# Fitting a helical minibinder to the loops of an NlpC/P60 protein

A site built mostly from loops poses a mixed chemical problem. Hydrophobic side chains lie beside charged groups and exposed backbone, so a binder has to cover greasy surface without leaving polar atoms stripped of water and unpaired. The site here belonged to an NlpC/P60 family protein from Pseudomonadota, and the binder was a helical protein of 80 residues. All structures and changes in binding described here were predicted by computation, and none was measured.

Target sequence, possibly one domain of the protein: MASIQVQLKLEDPRMPAYDRTAAAQYVNAHASVISTGHCAKFVRLAIERGGIMIDRTRDAKDYGQSLISAGFYEVNSAYLTKGDVVVIQPIASHPAGHMAMFDGRIWVSDFKQYHGFYPNQEYRTVQPPYKIYRHN

Starting binder: NQESTALDAAEQMTDLLRYLVARAGRMNPERAARLADFVRTGGGLYRAARRDPHSRRLRRRIRRVWEAGARLLEDFDRSQ

In silico complex, binder last:
């Protein structure tokens, strides 16, 4: 069984493809019932299950460059797709920031987020900056 | 490590509750009873968690209630 190249469906098997369905299924299936403080790890592992390797950072807030280097691009649309990743900048009580993946219905990190990509009410009140990334 | 507090868990449970209510359509009596029970129990636990946000006992109870709510959401999804 081939690695990332097997996920390329057509004409250029050397172009990495992102299996957004596999990524979304992974993050949804592995999410904890209650947050664990490991949002970036869960999202990174889901991206890797989708076939894309990304460089690690210590904190979720710094993952934007890792995503870009791996071929993700920033989107600013209200239209979301399965496998999209949000990176959210810190608030005082959560200096690492936050990271989550859209599974087609909800945002998922180390837990399922049933109220948007901001993971709790403090984030929703402060509304720190965020960027959403997509990979084809 | 950084486990969520009872208040954090209660907020996550409340988010699930609001999501379930928004998805509630026509319900059979069994589902209506389960949703009503989740609403009643969740509300009480949220108020308790506001008073004692670091209680490990409350956190465990909230986790169980949330698991029941998650199962109810799965039932809603199957009937769609």
């Amino acid at each position: 069984m081939a690695s990332i190249q097997v996920q390329l469906k057509l004409e250029d098997p050397r172009m990495p493809a992102y299996d957004r369905t596999a990524a979304a299924q992974y993050v949804n299936a592995h999410a904890s019932v209650i947050s664990t403080g490991h949002c970036a790890k869960f999202v990174r592992l889901a991206i890797e299950r989708g076939g894309i390797m990304i460089d690690r950072t210590r904190d979720a807030k710094d993952y934007g460059q890792s995503l870009i280097s791996a071929g993700f691009y920033e989107v600013n649309s209200a239209y979301l797709t399965k496998g999209d990743v949000v990176v959210i900048q810190p608030i005082a009580s959560h200096p690492a920031g936050h990271m989550a993946m859209f599974d087609g219905r909800i945002w998922v990190s180390d837990f399922k987020q049933y109220h948007g990509f901001y993971p709790n009410q403090e984030y929703r009140t402060v509304q720190p900056p965020y960027k959403i990334y997509r990979h084809n | 490590n950084q486990e969520s507090t009872a208040l954090d868990a209660a907020e996550q449970m409340t988010d699930l509750l609001r999501y379930l209510v928004a998805r509630a359509g026509r319900m059979n009596p069994e589902r209506a009873a389960r949703l009503a029970d989740f609403v009643r129990t969740g509300g009480g636990l949220y108020r308790a968690a506001r008073r004692d946000p670091h209680s490990r006992r409350l956190r465990r109870r909230i986790r169980r209630v949330w698991e029941a709510g998650a199962r109810l959401l799965e039932d809603f999804d199957r009937s769609q």

The binder began with helices 1 and 3 facing the target, which offered aliphatic V33 and I34, polar S35, aromatic F111 and Y114, and positively charged R105 and R124. Each variant was made from the incumbent, the best design up to that point, and compared with it.

## 1. Q to E at position 12

In binder helix 1, Q12 lay against target I34 and F111 and hydrogen-bonded to both the backbone and side chain of S35. Predicted affinity fell sharply with glutamate, and Q12 stayed.

The model could not place this variant with confidence. Glutamate has nearly the shape of glutamine but trades a hydrogen-bond donor for a negative charge, which may have been costly in the setting of the starting design.

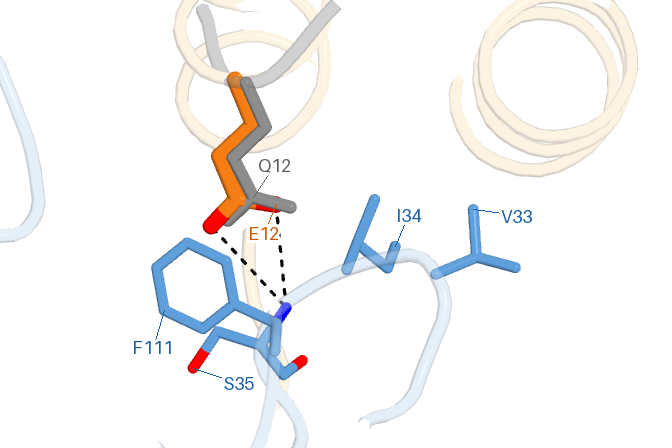
Q to E at binder position 12 beside target V33, I34, S35 and F111, with the old side chain gray, the new one orange and target residues blue. Each close-up shows one of several predicted models, with close polar atoms joined by dashes; the description keeps to bonds found in a majority of the models.

## 2. A to I at position 9

The small A9 of binder helix 1 rested on target I34. Swapping it for isoleucine was predicted to be neutral, so the incumbent stood.

I9 still met I34, but binder Q12 lost its contact with that residue and its hydrogen bonds to target S35. Any benefit from the larger hydrophobic group was perhaps offset by disturbing this neighbor one helical turn away.

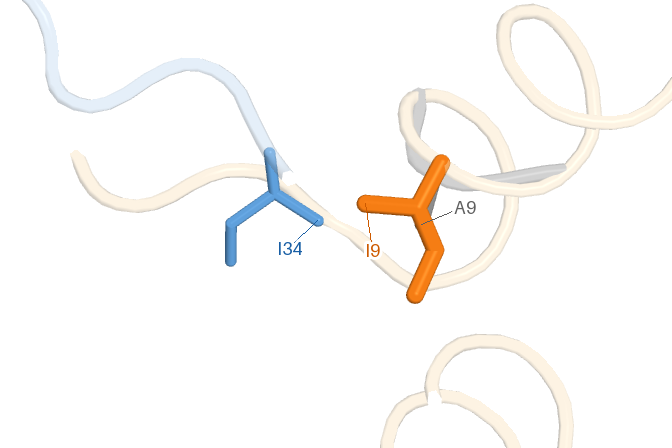
A to I at binder position 9, next to target I34.

## 3. D to N at position 15

D15, on binder helix 1, formed a salt bridge with target R124 and leaned against Y114 and H115. With asparagine, the design was less likely to bind, by the model, and was set aside.

No reliable complex emerged. Because asparagine keeps the size of aspartate while removing its charge, loss of the salt bridge was the likeliest cause.

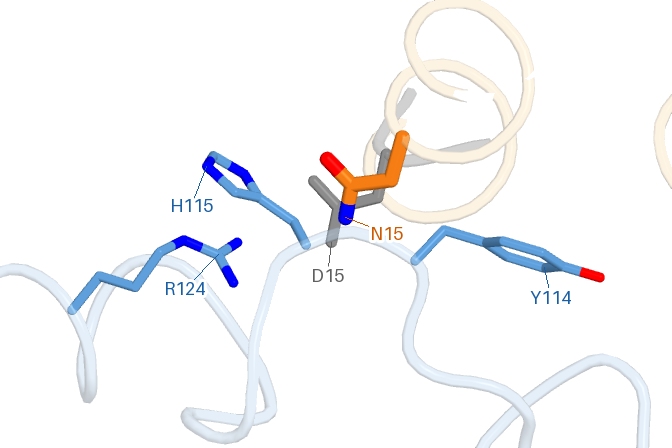
D to N at binder position 15, with target Y114, H115 and R124.

## 4. R to K at position 63

From binder helix 3, R63 reached target I34. Predicted affinity rose when lysine replaced it, and this variant became the incumbent.

K63 lay against target V33 as well as I34. Both arginine and lysine are positive, so the gain probably came from shape: the unbranched hydrocarbon stem of lysine may have settled more easily onto this aliphatic pair.

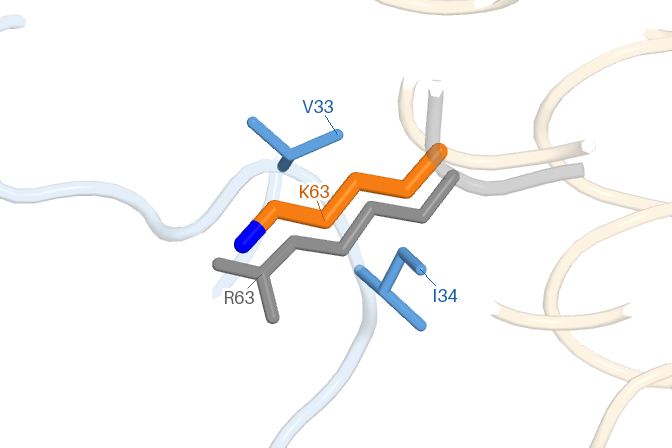
R to K at binder position 63, beside target V33 and I34.

## 5. E to T at position 11

In the incumbent, E11 of helix 1 only grazed target N120 and Q121. The swap to threonine was predicted to be strongly deleterious and was not kept.

The variant had no dependable binding geometry, and such light contacts did not explain so large a loss. The missing charge may have mattered, or the beta-branched threonine may have destabilized the helix.

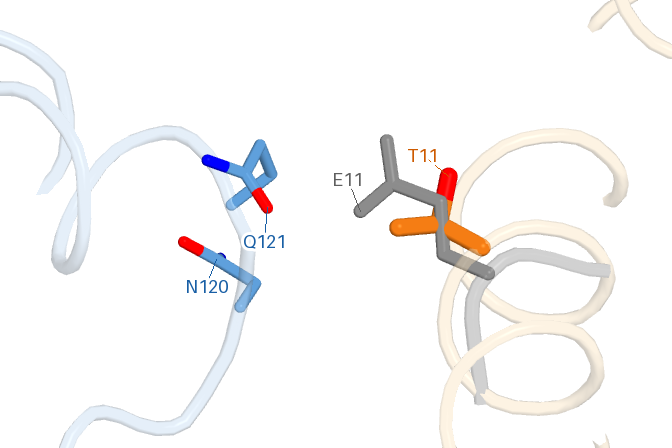
E to T at binder position 11, near target N120 and Q121.

## 6. Q to P at position 12

Binder Q12 still touched target I34 and F111 and hydrogen-bonded to the S35 backbone. Proline made the design far less likely to bind, by the model, and the incumbent remained.

The model gave no trustworthy placement. Proline lacks the backbone NH that a helix needs, and its side chain cannot form hydrogen bonds, so it probably distorted helix 1 while removing a polar link to the target.

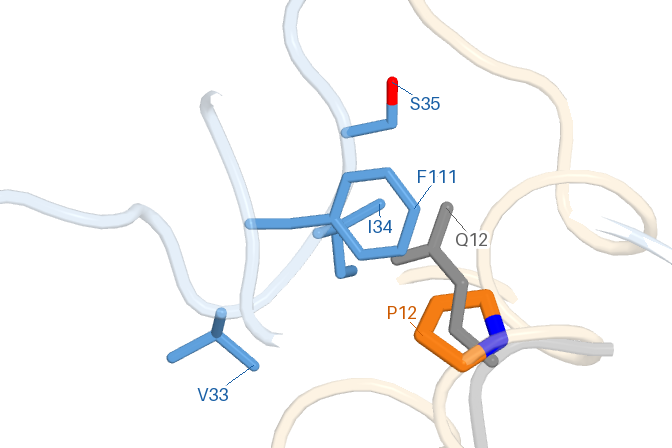
Q to P at binder position 12, with the variant laid onto the earlier design's pose beside target V33, I34, S35 and F111.

## 7. W to A at position 66

The bulky W66 of binder helix 3 sat against target V33. On trimming it to alanine, predicted affinity rose by a large margin, and A66 was carried forward.

Alanine kept the V33 contact, although binder K63 lost its own. Elsewhere, binder S4 came to rest on target S35, and binder R59 gained a hydrogen bond to the S35 backbone. The indole ring had plausibly kept the binder from seating well against this loop. A large hydrophobic residue can touch a target and still get in the way.

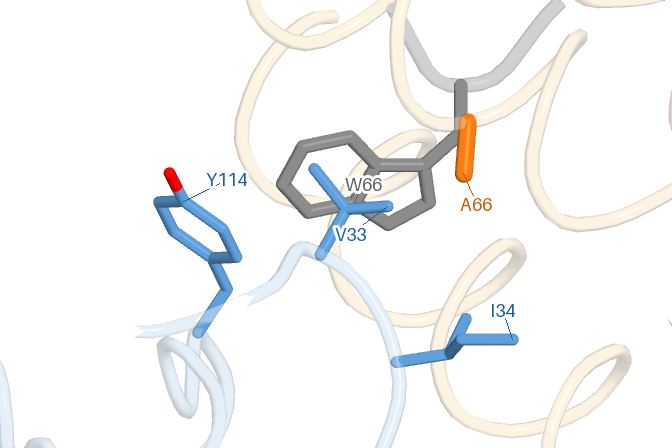
W to A at binder position 66, with target V33, I34 and Y114.

## 8. F to L at position 38

F38 belonged to binder helix 2 and made no lasting contact with the target. Leucine was predicted to be beneficial there and joined the incumbent.

L38 did not engage the target either, so contacts left the gain unexplained. An effect on how the binder's own helices fitted together was one possibility.

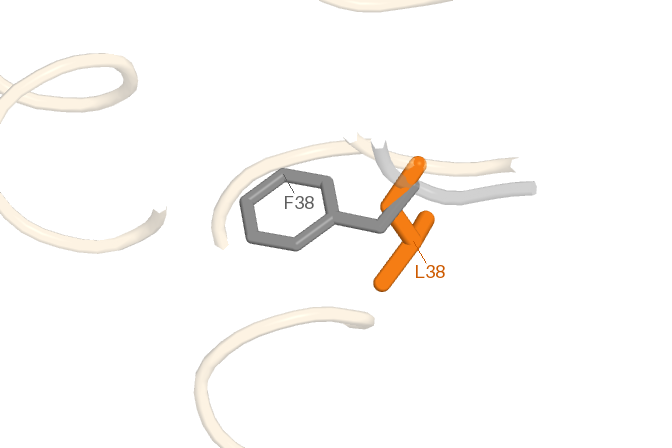
F to L at binder position 38, with no target residue close enough to be drawn.

## 9. N to S at position 1 and S to T at position 4

Both swaps lay in the binder's N-terminal loop, where N1 brushed target G37 and H38, and S4 touched target S35 and hydrogen-bonded to its backbone. Predicted affinity was essentially unchanged, and neither swap was kept.

S1 had no consistent partner. T4 retained the backbone bond and added one to the S35 side chain, but no longer packed against that residue. Hydrogen bonds in exposed loops compete with water, which may be why this exchange brought little.

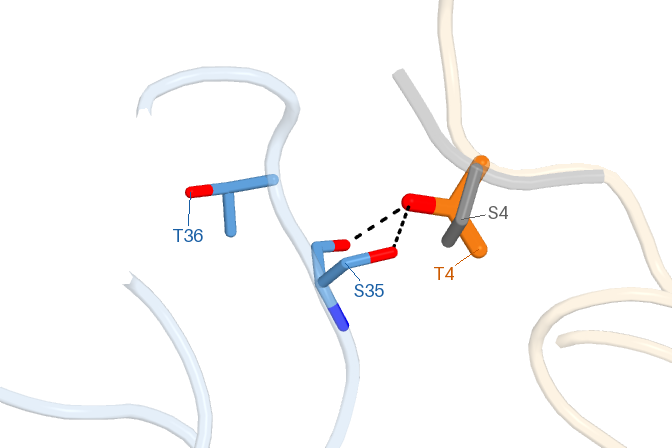
S to T at binder position 4, beside target S35 and T36.

## 10. S to M at position 4

Methionine next replaced binder S4, whose hydroxyl-bearing side chain lay against target S35. By the model, the variant was about as likely to bind as the incumbent, which stayed.

M4 rested on S35 without the former hydrogen bond to its backbone. Either that bond was worth little, or the longer side chain made up for it.

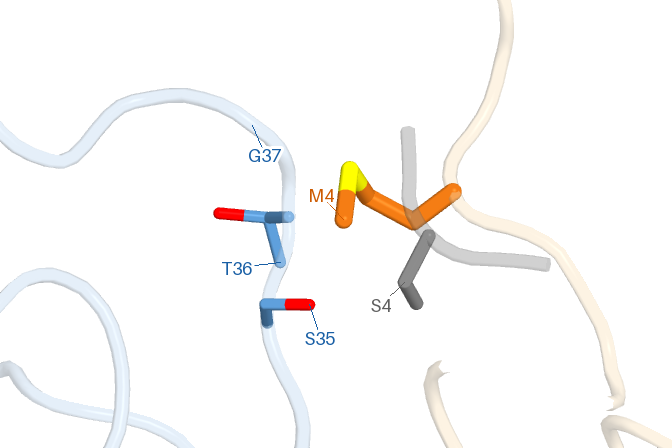
S to M at binder position 4, with target S35, T36 and G37.

## 11. L to D at position 16

L16 of binder helix 1 lay against the aromatic target residue Y114. With aspartate in its place, predicted affinity fell steeply, so leucine was retained.

The model found no convincing arrangement for the pair. A short, charged side chain probably removed the hydrophobic cover from Y114, and it would also have been costly to pull out of water.

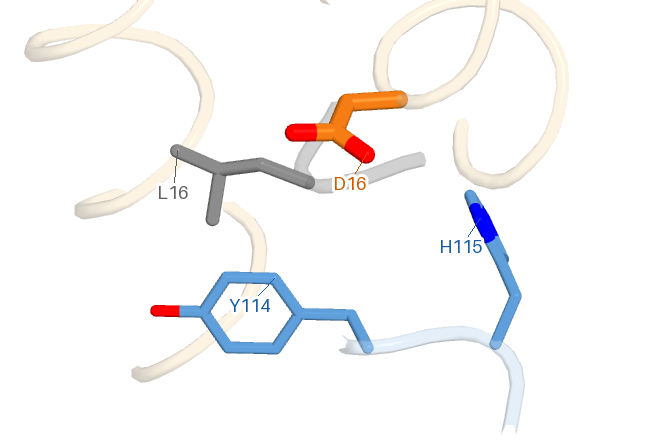
L to D at binder position 16, near target Y114 and H115.

## 12. E to D at position 67

On binder helix 3, E67 rested against target V33. Shortening it to aspartate was predicted to be neutral and left the incumbent in place.

D67 kept the negative charge but only skimmed V33, which suggested that this particular contact contributed little.

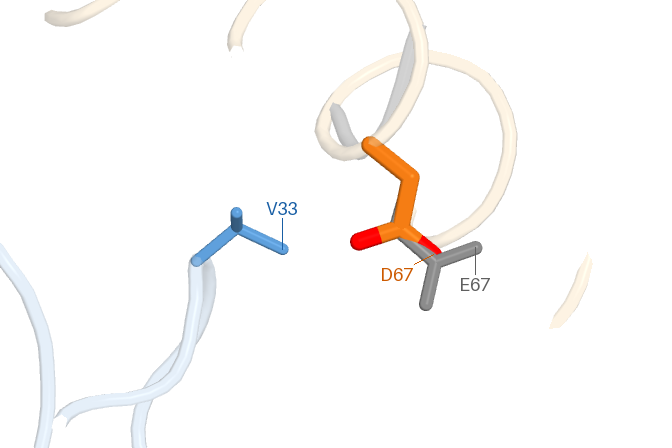
E to D at binder position 67, next to target V33.

## 13. S to T at position 4

This variant took the threonine swap alone, replacing the binder serine that touched target S35 and bonded to its backbone. Predicted affinity held about level, and S4 remained.

T4 again hydrogen-bonded to both the backbone and side chain of S35, while binder R59 slipped off target I34. Taken with variants 9 and 10, this pointed to a tolerant position where hydrogen bonding was a poor guide to the outcome.

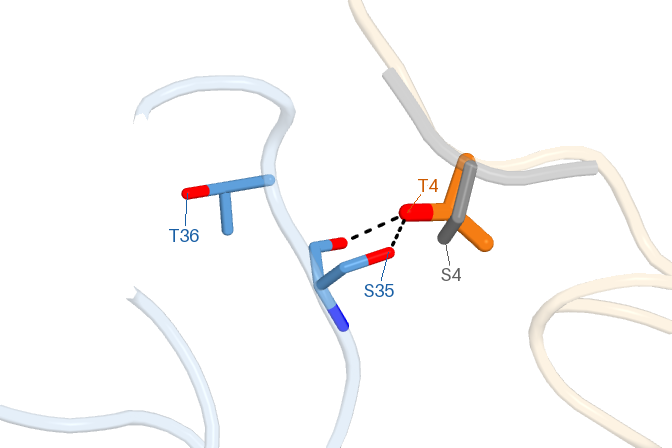
S to T at binder position 4, shown with target S35 and T36.

## 14. R to A at position 59

R59 of binder helix 3 lay along target I34 and hydrogen-bonded to the S35 backbone. Alanine left the design about equally likely to bind, by the model, and was not adopted.

A59 had no steady hold on the target. Binder S4 and E67 also lost their packing against target S35 and V33, respectively, while binder A66 gained contact with I34. That adjustment may have compensated, or the flexible arginine may have contributed less than its contacts implied.

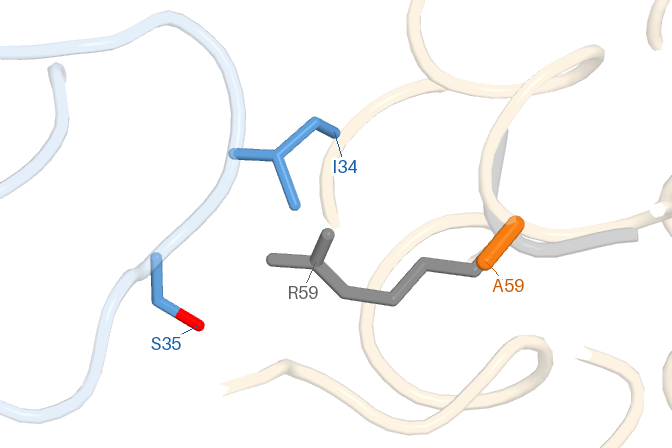
R to A at binder position 59, beside target I34 and S35.

## 15. D to E at position 8 and Q to E at position 12

In binder helix 1, D8 had no persistent target contact, whereas Q12 nestled against target I34, S35 and F111 and hydrogen-bonded to the backbone and side chain of S35. Together the swaps were predicted to be beneficial, and both entered the incumbent.

The longer E8 formed a hydrogen bond with target H94, despite lying near the like charge of target E122. E12 kept the packing and the backbone bond but lost the bond to the S35 side chain.

Glutamate at position 12 had sharply lowered predicted affinity in variant 1. The difference could have come from E8 or from the swaps already made at positions 38, 63 and 66. Since E8 was never tried alone, the credit belonged to the pair in this background.

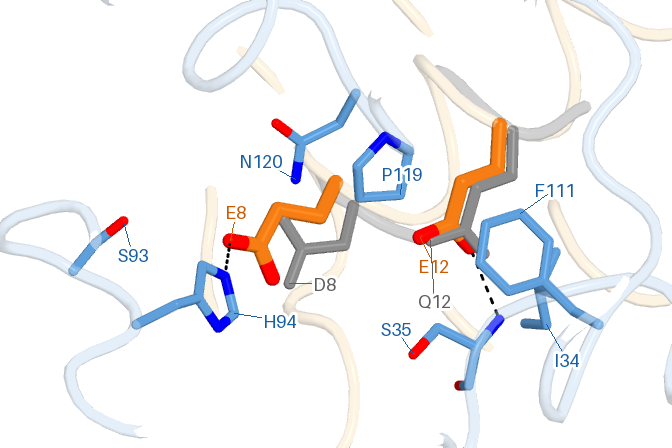
D to E at binder position 8 and Q to E at position 12, among target residues including I34, S35, H94 and F111.

## 16. D to M at position 15 and R to T at position 59

Binder D15 paired with target R124 and touched Y114 and H115, while binder R59 met target I34 and the S35 backbone. The double swap made binding far less likely, by the model, and was discarded.

M15 kept only the H115 contact, and T59 scarcely reached I34. Binder E12 stopped packing against S35, though binder N1 and Q2 gained hydrogen bonds to target C39 and S35, respectively. The effects could not be separated, but variants 3 and 14 made the lost salt bridge the stronger suspect.

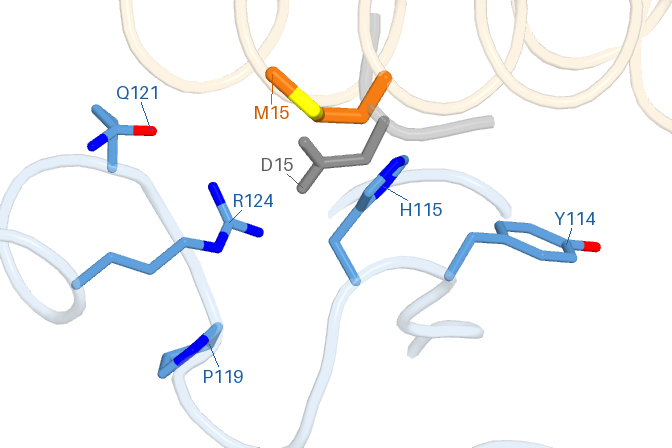
D to M at binder position 15, with target Y114, H115, P119, Q121 and R124.

## 17. E to M at position 12 and A to S at position 66

Binder E12 lay against target I34, S35 and F111 with a hydrogen bond to the S35 backbone, and binder A66 touched target V33. Predicted affinity fell a long way with these swaps, and the incumbent held.

M12 preserved the packing but lost the hydrogen bond, S66 still met V33, and binder D15 gained a hydrogen bond to target H115. Leaving the S35 backbone without this partner may have hurt, as may placing a hydroxyl against valine. Neither swap was tested separately.

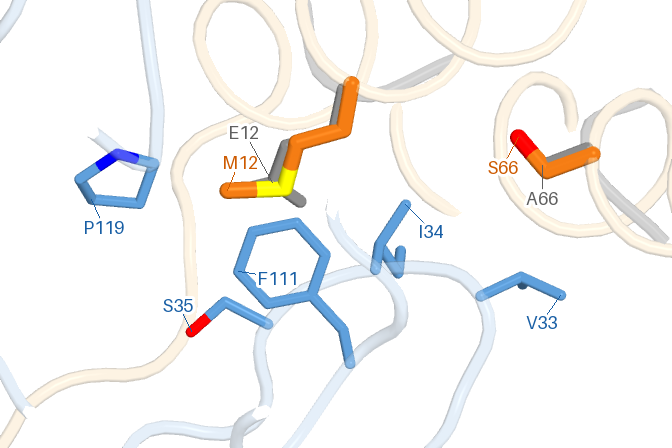
E to M at binder position 12 and A to S at position 66, near target V33, I34, S35, F111 and P119.

## The best design

The best design overall was variant 15: NQESTALEAAEEMTDLLRYLVARAGRMNPERAARLADLVRTGGGLYRAARRDPHSRRLRRRIKRVAEAGARLLEDFDRSQ

It carried D to E at position 8, Q to E at position 12, F to L at position 38, R to K at position 63 and W to A at position 66. Its predicted affinity was far above that of the start, and its interface was modelled with confidence.

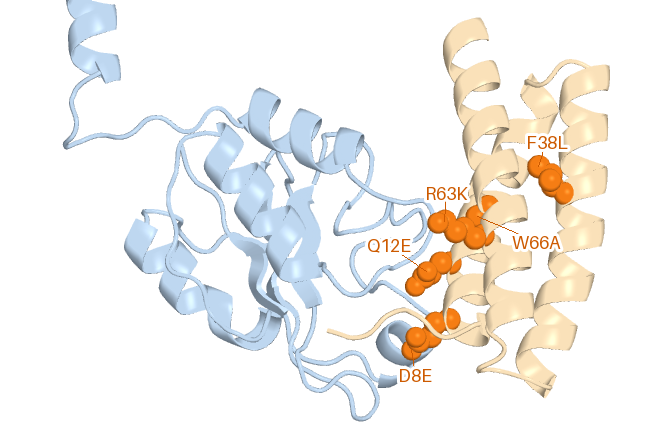
The whole final complex, with the target pale blue, the binder pale orange and the side chains that differ from the start as orange spheres.

## What this target wanted from a binder

The predictions favored an interface carried by binder positions 12, 15 and 16 on helix 1. Position 15 did best with aspartate facing target R124, and position 16 with hydrophobic leucine on target Y114. Position 12 suited a polar side chain long enough to lie against target I34 and F111 while bonding to the S35 backbone. Glutamine served, and glutamate was favored only in the later background that included E8, which reached target H94.

On helix 3, the model preferred less bulk against target V33 and I34, with lysine at position 63 and especially alanine at position 66. It also favored leucine at position 38, outside the interface. Binder positions 4, 9, 59 and 67 tolerated the single swaps tried without gaining from them. Binder Y19 and D77 engaged target R105, and binder L73 touched target Y114, but their importance went untested.

The predictions argued against removing the acid at position 15, putting one at position 16, or introducing threonine at position 11 or proline at position 12. They also disfavored methionine at position 12 combined with serine at position 66, even though the packing contacts survived.